# Swapping residues in an antibody against glutaredoxin

The target, a eukaryotic glutaredoxin: MALLKAKEIVDSNAVVVFSKSYCPFCSKVKKLLAELGASFRAVELDVEGDGSEIQAALAEWTGQRTVPNVFIGGKHIGGCDATTGIHKEGKLVPLLTEAGAVA

The starting antibody Fv: VH: EVQLVESGGALVQPGRSLRLSCAASGFTFSDHFMHWVRQAPGKGLEWVSGISDDGGSKGYADSVKGRFTISRDNAKNSLYLQVNSLRAEDTALYYCVKVYADYDPDLGEYFNFDYWGQGTLVTVSS VL: DIVMTQFPLSLPVTPGEPASISCRSSQSLLQDNGLSVLDWYLQKPGQSPQLLIYLASNRASGVPDRFSGSGSGTDFTLKISRVEAEDVGVYYCMQYDLRITFGQGTRLEIK

This is the structural model for those sequences.
């Protein structure tokens, strides 16, 4: 149930950030995406009734339990350090463009 | 250096409302997540609500959801908590709390509550 | 919600002797990097809480080395190797894996 929900969310959105409302590093990633003009969906696991189950499903599926947990174009990118890292390498904007998240 | 000064606590009847405030100084307020934590007299600590540095994300404990609203004004270095439909169980000392967040190669990304104000007392009595 | 259970709730100690406080979470706090998102706070009489230990075992700045934290997953321990009079107060564990919850507190007193 939770895994199917997570996969549906990832498959139906160009960019997904699994997040927690109190997480500073989640905010950092969201701000980076917003600065780049990217469309994204944030899923706040601490607000979702099944957030614990979704977090466990993401860990089993991707190997990553932590938030932020970022997907672009259906591909698992990783957390804040991974997302900012590929941006510093000049690779984030091309991924966002390929996924249709930016013009 | 870092100072968090809460105000707005009072003695009120059930069903009434209060606006709690926290004046912050000694750090760049707009760079930090902020929280409210309360402590009923003689009891332990209870997380109430948190807000992101720009105010874009907010969280609430189930016990206050729908009744309390957290907000901030970064131009005034101020944190707020609107507390509505107060109940006897909301009686507590309300602390304004600052977040410290950092990255370390060995520890990863982490945060904690590094500064707490002295609290403002809300008493709800019939 | 993740329930945090502390024991004992009251801990009378003789100065100079060790103290040990336990905290148990209702589910694992272990993260992918092998660390647990569990902090310890001390509230001294008449004061606001202050951070002692973060990520289960790391002392916060200015915290004496007689304080140590250990444990992983669901079971955590705070130890004071030699209790001093200034150590009196209430100790709280806190988790932030899913939402934020505190243990009910352990009151350390000099007997």
């Amino acid at each position: 149930m939770a895994l199917l929900k997570a996969k549906e969310i990832v498959d139906s959105n160009a960019v997904v950030v699994f997040s927690k409302s109190y997480c500073p590093f989640c905010s950092k990633v969201k701000k980076l995406l917003a600065e780049l003009g990217a469309s994204f969906r944030a899923v706040e696991l601490d607000v979702e009734g099944d957030g614990s189950e979704i977090q466990a499903a993401l860990a089993e599926w991707t190997g990553q339990r932590t938030v932020p947990n970022v997907f672009i174009g259906g591909k698992h990118i990783g957390g804040c350090d991974a997302t900012t890292g590929i941006h510093k390498e000049g690779k984030l904007v091309p991924l966002l463009t390929e996924a249709g998240a930016v013009a | 250096e870092v100072q968090l000064v809460e105000s707005g606590g009072a003695l009120v009847q059930p069903g009434r409302s209060l606006r709690l405030s926290c004046a912050a100084s000694g750090f760049t307020f707009s760079d930090h997540f902020m929280h409210w934590v309360r402590q009923a007299p003689g009891k332990g600590l209870e997380w109430v609500s948190g807000i992101s540095d720009d105010g874009g994300s907010k969280g609430y404990a189930d016990s206050v959801k729908g009744r309390f609203t957290i907000s901030r004004d970064n131009a005034k270095n101020s944190l707020y908590l609107q507390v509505n439909s107060l109940r006897a169980e909301d009686t507590a000392l309300y602390y304004c709390v600052k977040v410290y967040a950092d990255y370390d190669p060995d520890l990863g990304e982490y945060f904690n509550f590094d500064y707490w104000g002295q609290g403002t007392l809300v008493t709800v009595s019939s | 919600d993740i329930v945090m259970t502390q024991f004992p709730l009251s801990l009378p100690v003789t100065p100079g002797e060790p103290a040990s406080i336990s905290c148990r979470s209702s589910q694992s706090l272990l993260q992918d990097n092998g660390l647990s998102v569990l902090d310890w706070y001390l509230q001294k009489p008449g004061q606001s809480p202050q951070l002692l230990i973060y990520l289960a075992s790391n002392r916060a700045s200015g915290v004496p080395d007689r304080f140590s934290g250990s444990g992983s997953g669901t079971d955590f321990t705070l130890k004071i190797s030699r209790v001093e009079a200034e150590d009196v107060g209430v100790y709280y564990c806190m988790q932030y894996d899913l939402r934020i919850t505190f243990g009910q507190g352990t009151r350390l007193e000099i007997k």

The heavy chain (HC) and light chain (LC) are numbered sequentially, and residues without a chain label belong to the target. HC covers Y22 and the helical P24 and F25, while LC meets the loops bearing K20, D46 and Q64 to T66. All structures and outcomes here are computed, not measured.

## HC Y103K/LC D32E

Is predicted binding worse or better with HC Y103K/LC D32E?

Result: Better. In CDR-H3, a tyrosine that grazes F25 becomes a lysine salt-bridged to D81. In CDR-L1, the longer glutamate keeps the hydrogen bonds to the R65 and T66 backbone and adds another to T66. Either swap could be responsible, and both enter the current lead.

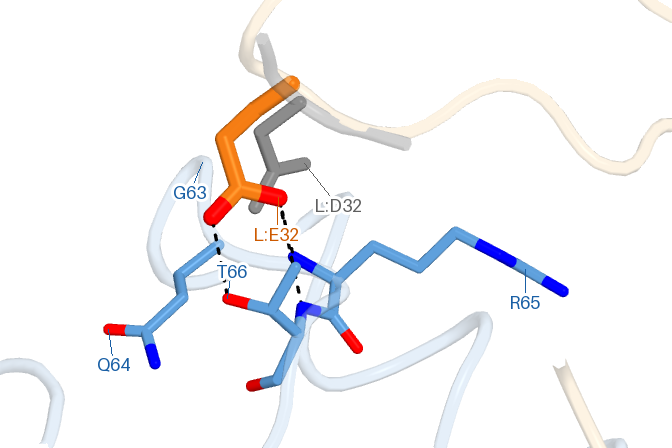
LC D32E beside Q64, R65 and T66, with the old side chain gray, the new one orange and target residues blue. Here and below, any dashes link polar atoms that lie close in one sampled model; the description keeps to bonds found in a majority of the models.

## LC S28T/E32I

Could you check whether LC S28T/E32I is a better predicted binder than the current lead?

Result: No, a far poorer one. The model cannot place it reliably, so its contacts are unknown. LC S28 only brushes R65, making the loss of LC E32's hydrogen-bonding side chain the likelier cause.

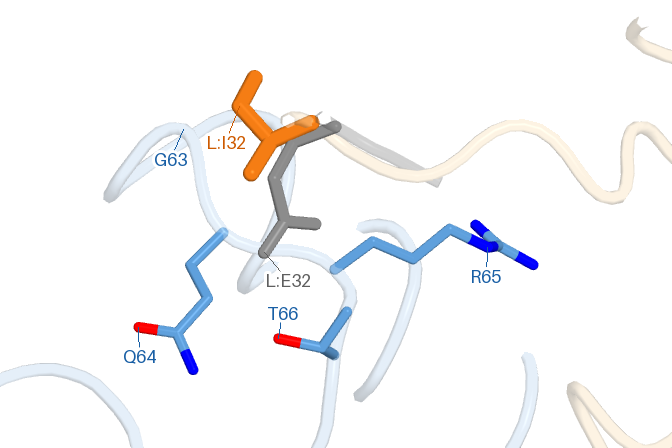
LC E32I near Q64, R65 and T66.

## HC D102F/LC E32D

Is it true that HC D102F/LC E32D leaves predicted binding unaffected?

Result: No, it drops sharply, and no dependable pose emerges. One swap puts a ring near F25 and the other shortens the acid facing T66. This round cannot separate their effects.

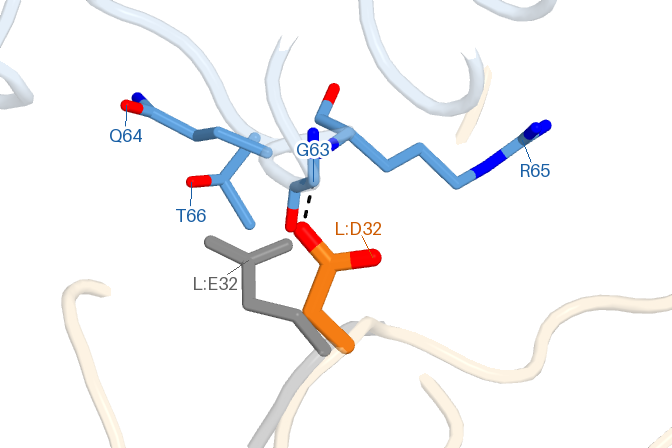
LC E32D near Q64, R65 and T66.

## HC G59S

Is HC G59S a predicted upgrade?

Result: Yes, an upgrade, and it joins the current lead. The CDR-H2 glycine just reaches S21, while serine also brushes Y22 and D46. HC E109 gains packing on C80, and LC L98 loses it on L45. A small polar group may suit this polar edge.

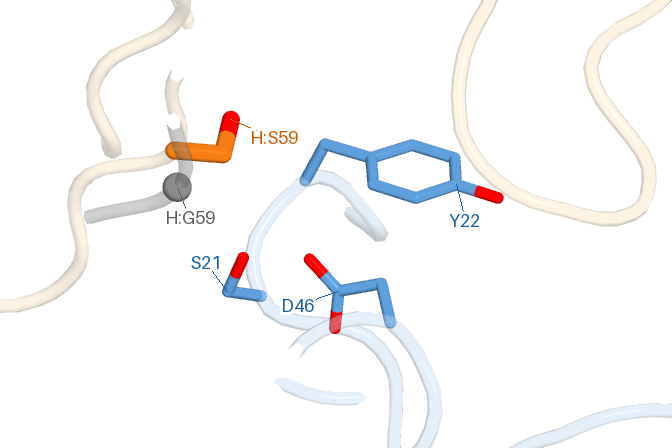
HC G59S beside S21, Y22 and D46.

## HC F111L/LC D97N

Does HC F111L/LC D97N enhance modelled binding?

Result: No, it greatly reduces it. Leucine loosens the CDR-H3 phenylalanine's packing on Y22 and P24. In CDR-L3, the neutral asparagine keeps the aspartate's hydrogen bonds but loses its salt bridges to K20 and R65. Both losses plausibly matter.

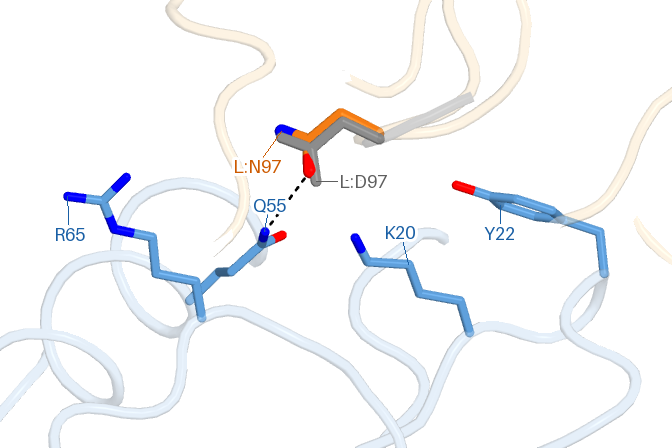
LC D97N among K20, Y22, Q55 and R65.

## HC E109F

Up, down or flat: predicted binding after HC E109F?

Result: Far down. The CDR-H3 glutamate packs on F25 and C80 and hydrogen-bonds to the D81 backbone, despite their like charges. Phenylalanine packs on all three but cannot make that bond, suggesting that this spot favors a polar tip.

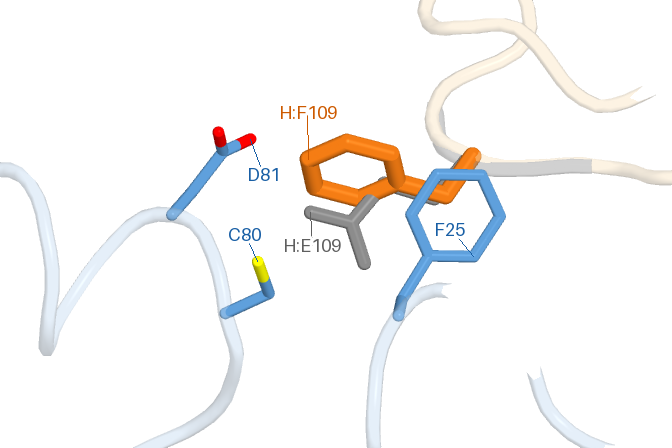
HC E109F beside F25, C80 and D81.

## HC F33R

Is binding expected to be worse or better with HC F33R?

Result: Worse. The CDR-H1 ring lies against Y22, C23, P24 and S27. Arginine adds hydrogen bonds to S27 and the S21 and Y22 backbone but no longer packs on C23 or S27. Those bonds apparently cannot repay the cost of putting a charge on this largely nonpolar patch.

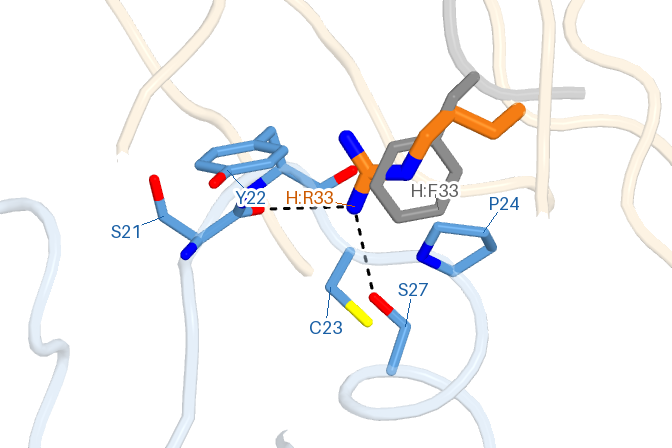
HC F33R against S21, Y22, C23, P24 and S27.

## LC D97W

Does LC D97W make a better predicted binder than the current lead?

Result: No, a much poorer one. Tryptophan keeps the backbone bonds to K20 and Y22 and packs on Q55, R65 and T66, but gives up the K20 and R65 salt bridges and the Q55 hydrogen bond. As with asparagine here, the missing negative charge is the likely problem.

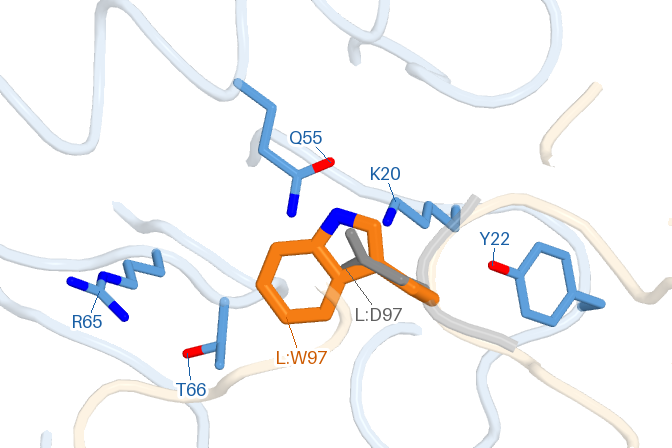
LC D97W among K20, Y22, Q55, R65 and T66.

## LC E32D

Is it true that LC E32D alone leaves modelled binding unaffected?

Result: No, it drops. Aspartate still bonds to the R65 and T66 backbone but loses the packing and extra hydrogen bond on T66. Glutamate's reach seems useful, and probably contributes to the first round's gain.

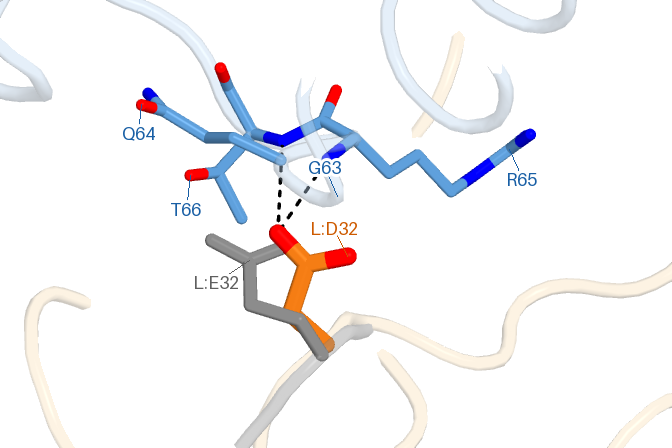
LC E32D beside Q64, R65 and T66.

## HC S59D/D102W

Is HC S59D/D102W an upgrade in the predictions?

Result: No, a steep downgrade, with no trustworthy pose to inspect. An acid near D46 might be repelled, or tryptophan might be too bulky near F25, but both are conjectures.

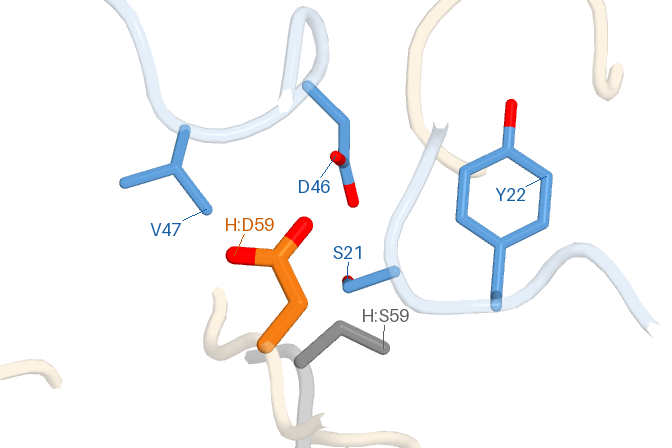
HC S59D near S21, Y22, D46 and V47.

## HC D102Y

Does HC D102Y enhance predicted binding?

Result: No, it is about unaltered, and the current lead stays. Tyrosine, like aspartate, only skims F25. This CDR-H3 position can evidently hold a ring, so aromatic character alone is unlikely to explain the earlier drops with phenylalanine and tryptophan.

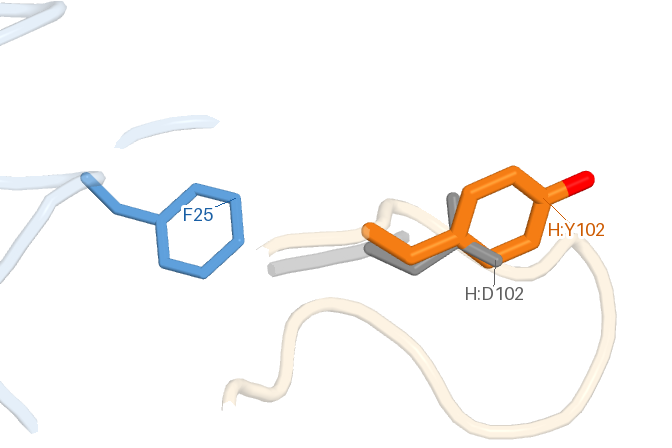
HC D102Y near F25.

## LC L35G/L98M

Up, down or flat: modelled binding after LC L35G/L98M?

Result: Up, and both swaps pass into the current lead. In CDR-L3, leucine packs on D46 and S52, while flexible methionine also reaches K20 and L45. That fuller fit may outweigh the hydrogen bonds lost from HC E109 to D81 and LC Y96 to Y22. LC position 35 makes no steady contact either way, though glycine could act indirectly.

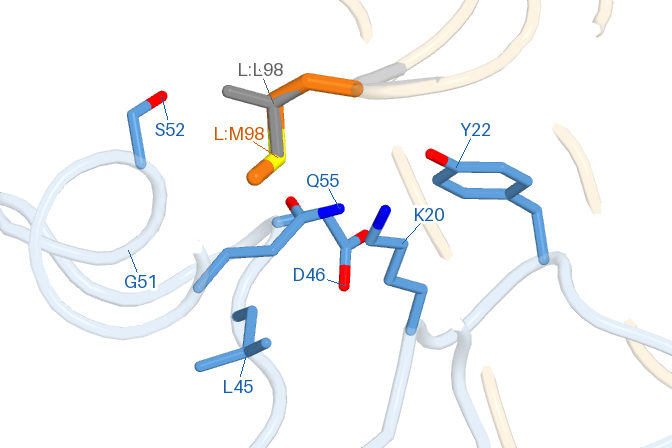
LC L98M among K20, L45, D46 and S52.

## HC S59V/LC L30R

Is predicted binding worse or better with HC S59V/LC L30R?

Result: Neither; essentially unchanged, so neither swap is kept. Valine trades serine's light contacts for packing on Y22, and arginine, like leucine, merely grazes R65. Both positions seem to allow some latitude.

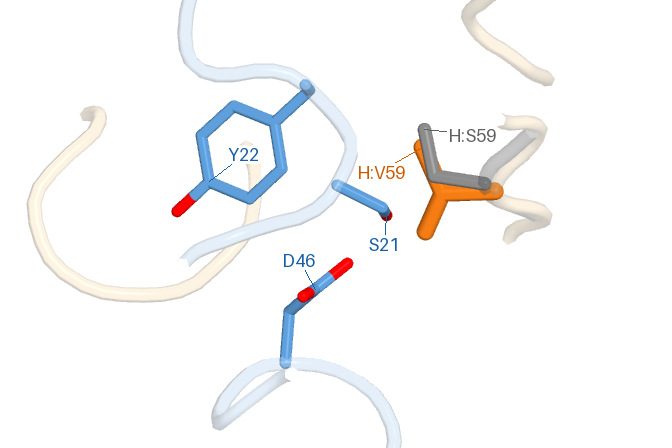
HC S59V beside S21, Y22 and D46.

## LC M98N

Is the LC M98N version expected to bind better than the current lead?

Result: No, far more poorly. The short, polar asparagine loses L45 and makes only faint contact with K20, Y22, D46 and S52. Next door, LC D97 loses its K20 salt bridge and Q55 hydrogen bond. Filling this hollow probably steadies the neighboring contacts too.

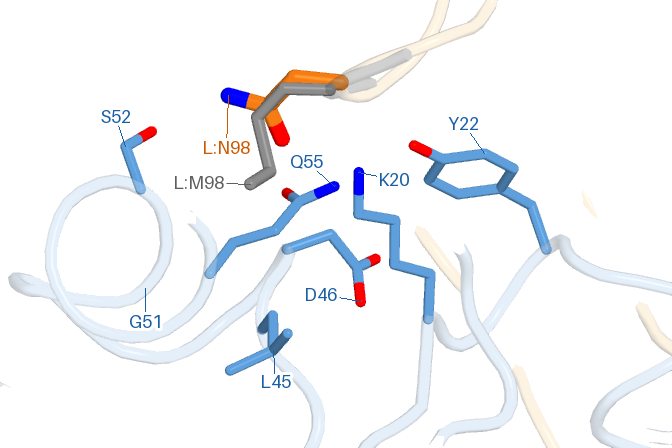
LC M98N among K20, Y22, L45, D46 and S52.

## HC S57L/D102E

Is it true that HC S57L/D102E has no effect on predicted binding?

Result: No, it falls. In CDR-H2, leucine keeps serine's contact with S21 and adds E44, while the longer acid still only brushes F25. HC E109 and LC Y96 even regain their hydrogen bonds, so the contacts do not explain the decline.

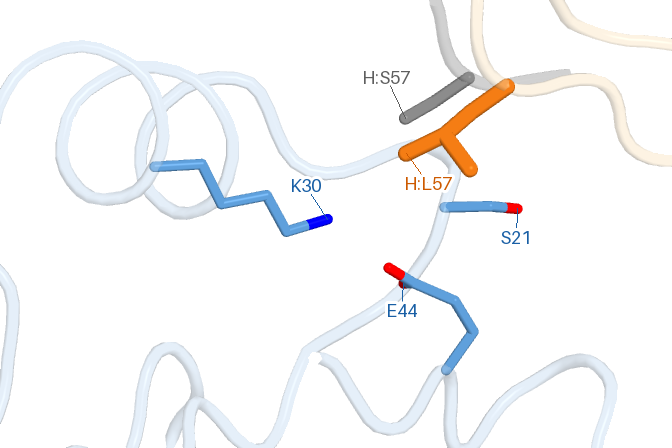
HC S57L near S21, K30 and E44.

## HC E109D/LC M98L

Is HC E109D/LC M98L a modelled upgrade?

Result: No, a downgrade. Aspartate, like glutamate, packs on F25 and sits near the like-charged D81. Leucine retains L45 and S52 but loses K20 and D46. This fits a preference for methionine, though the shorter acid may share the blame.

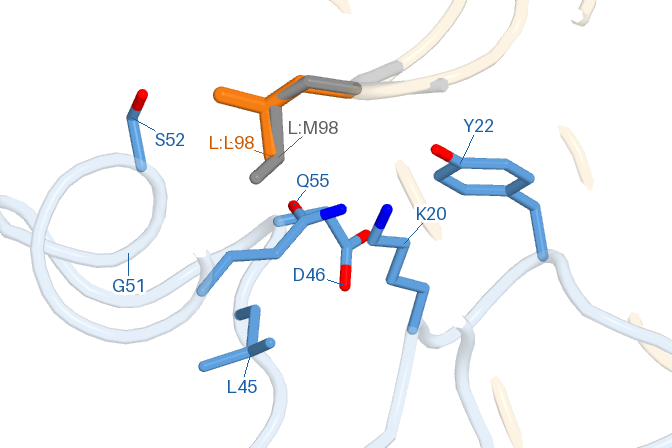
LC M98L among K20, L45, D46 and S52.

## HC V99L/E109V

Does HC V99L/E109V enhance computed binding?

Result: No, it reduces it heavily. In CDR-H3, leucine firms up a faint contact with P24, and valine keeps the glutamate's packing on F25. HC K103 now lies near the like-charged K28. Removing the HC E109 acid again accompanies a large drop, though the leucine could also contribute.

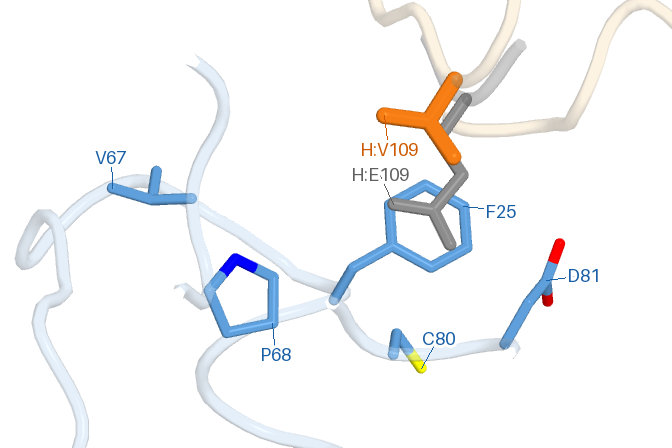
HC E109V near F25, C80 and D81.

## What the predictions favor

The best design carries HC G59S/Y103K and LC D32E/L35G/L98M. It has a confidently modelled interface and is predicted to bind far better than the start.

Its sequence: VH: EVQLVESGGALVQPGRSLRLSCAASGFTFSDHFMHWVRQAPGKGLEWVSGISDDGGSKSYADSVKGRFTISRDNAKNSLYLQVNSLRAEDTALYYCVKVYADKDPDLGEYFNFDYWGQGTLVTVSS VL: DIVMTQFPLSLPVTPGEPASISCRSSQSLLQENGGSVLDWYLQKPGQSPQLLIYLASNRASGVPDRFSGSGSGTDFTLKISRVEAEDVGVYYCMQYDMRITFGQGTRLEIK

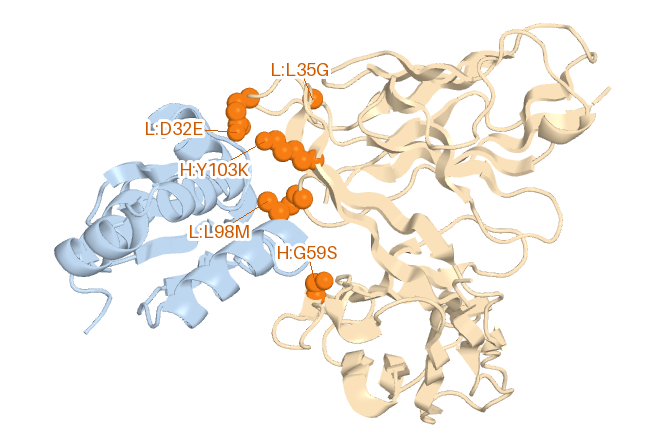
The whole final complex, with the target pale blue, the binder pale orange and side chains that differ from the start as orange spheres.

The predictions favor aromatic packing on Y22 and P24, supplied by HC F33 and HC F111, though the latter is tested only in a pair. They want an acid at LC 97 between K20 and R65, glutamate at LC 32 to reach T66, and a long, flexible, nonpolar side chain at LC 98 against K20, L45, D46 and S52. Near D81 they favor keeping HC E109, and probably HC K103 for its salt bridge. Serine is preferred to glycine at HC 59.

The swaps to avoid are those that put a charge on the P24 patch, shorten LC 32 or LC 98, or trade the acids at LC 97 and HC 109 for nonpolar bulk.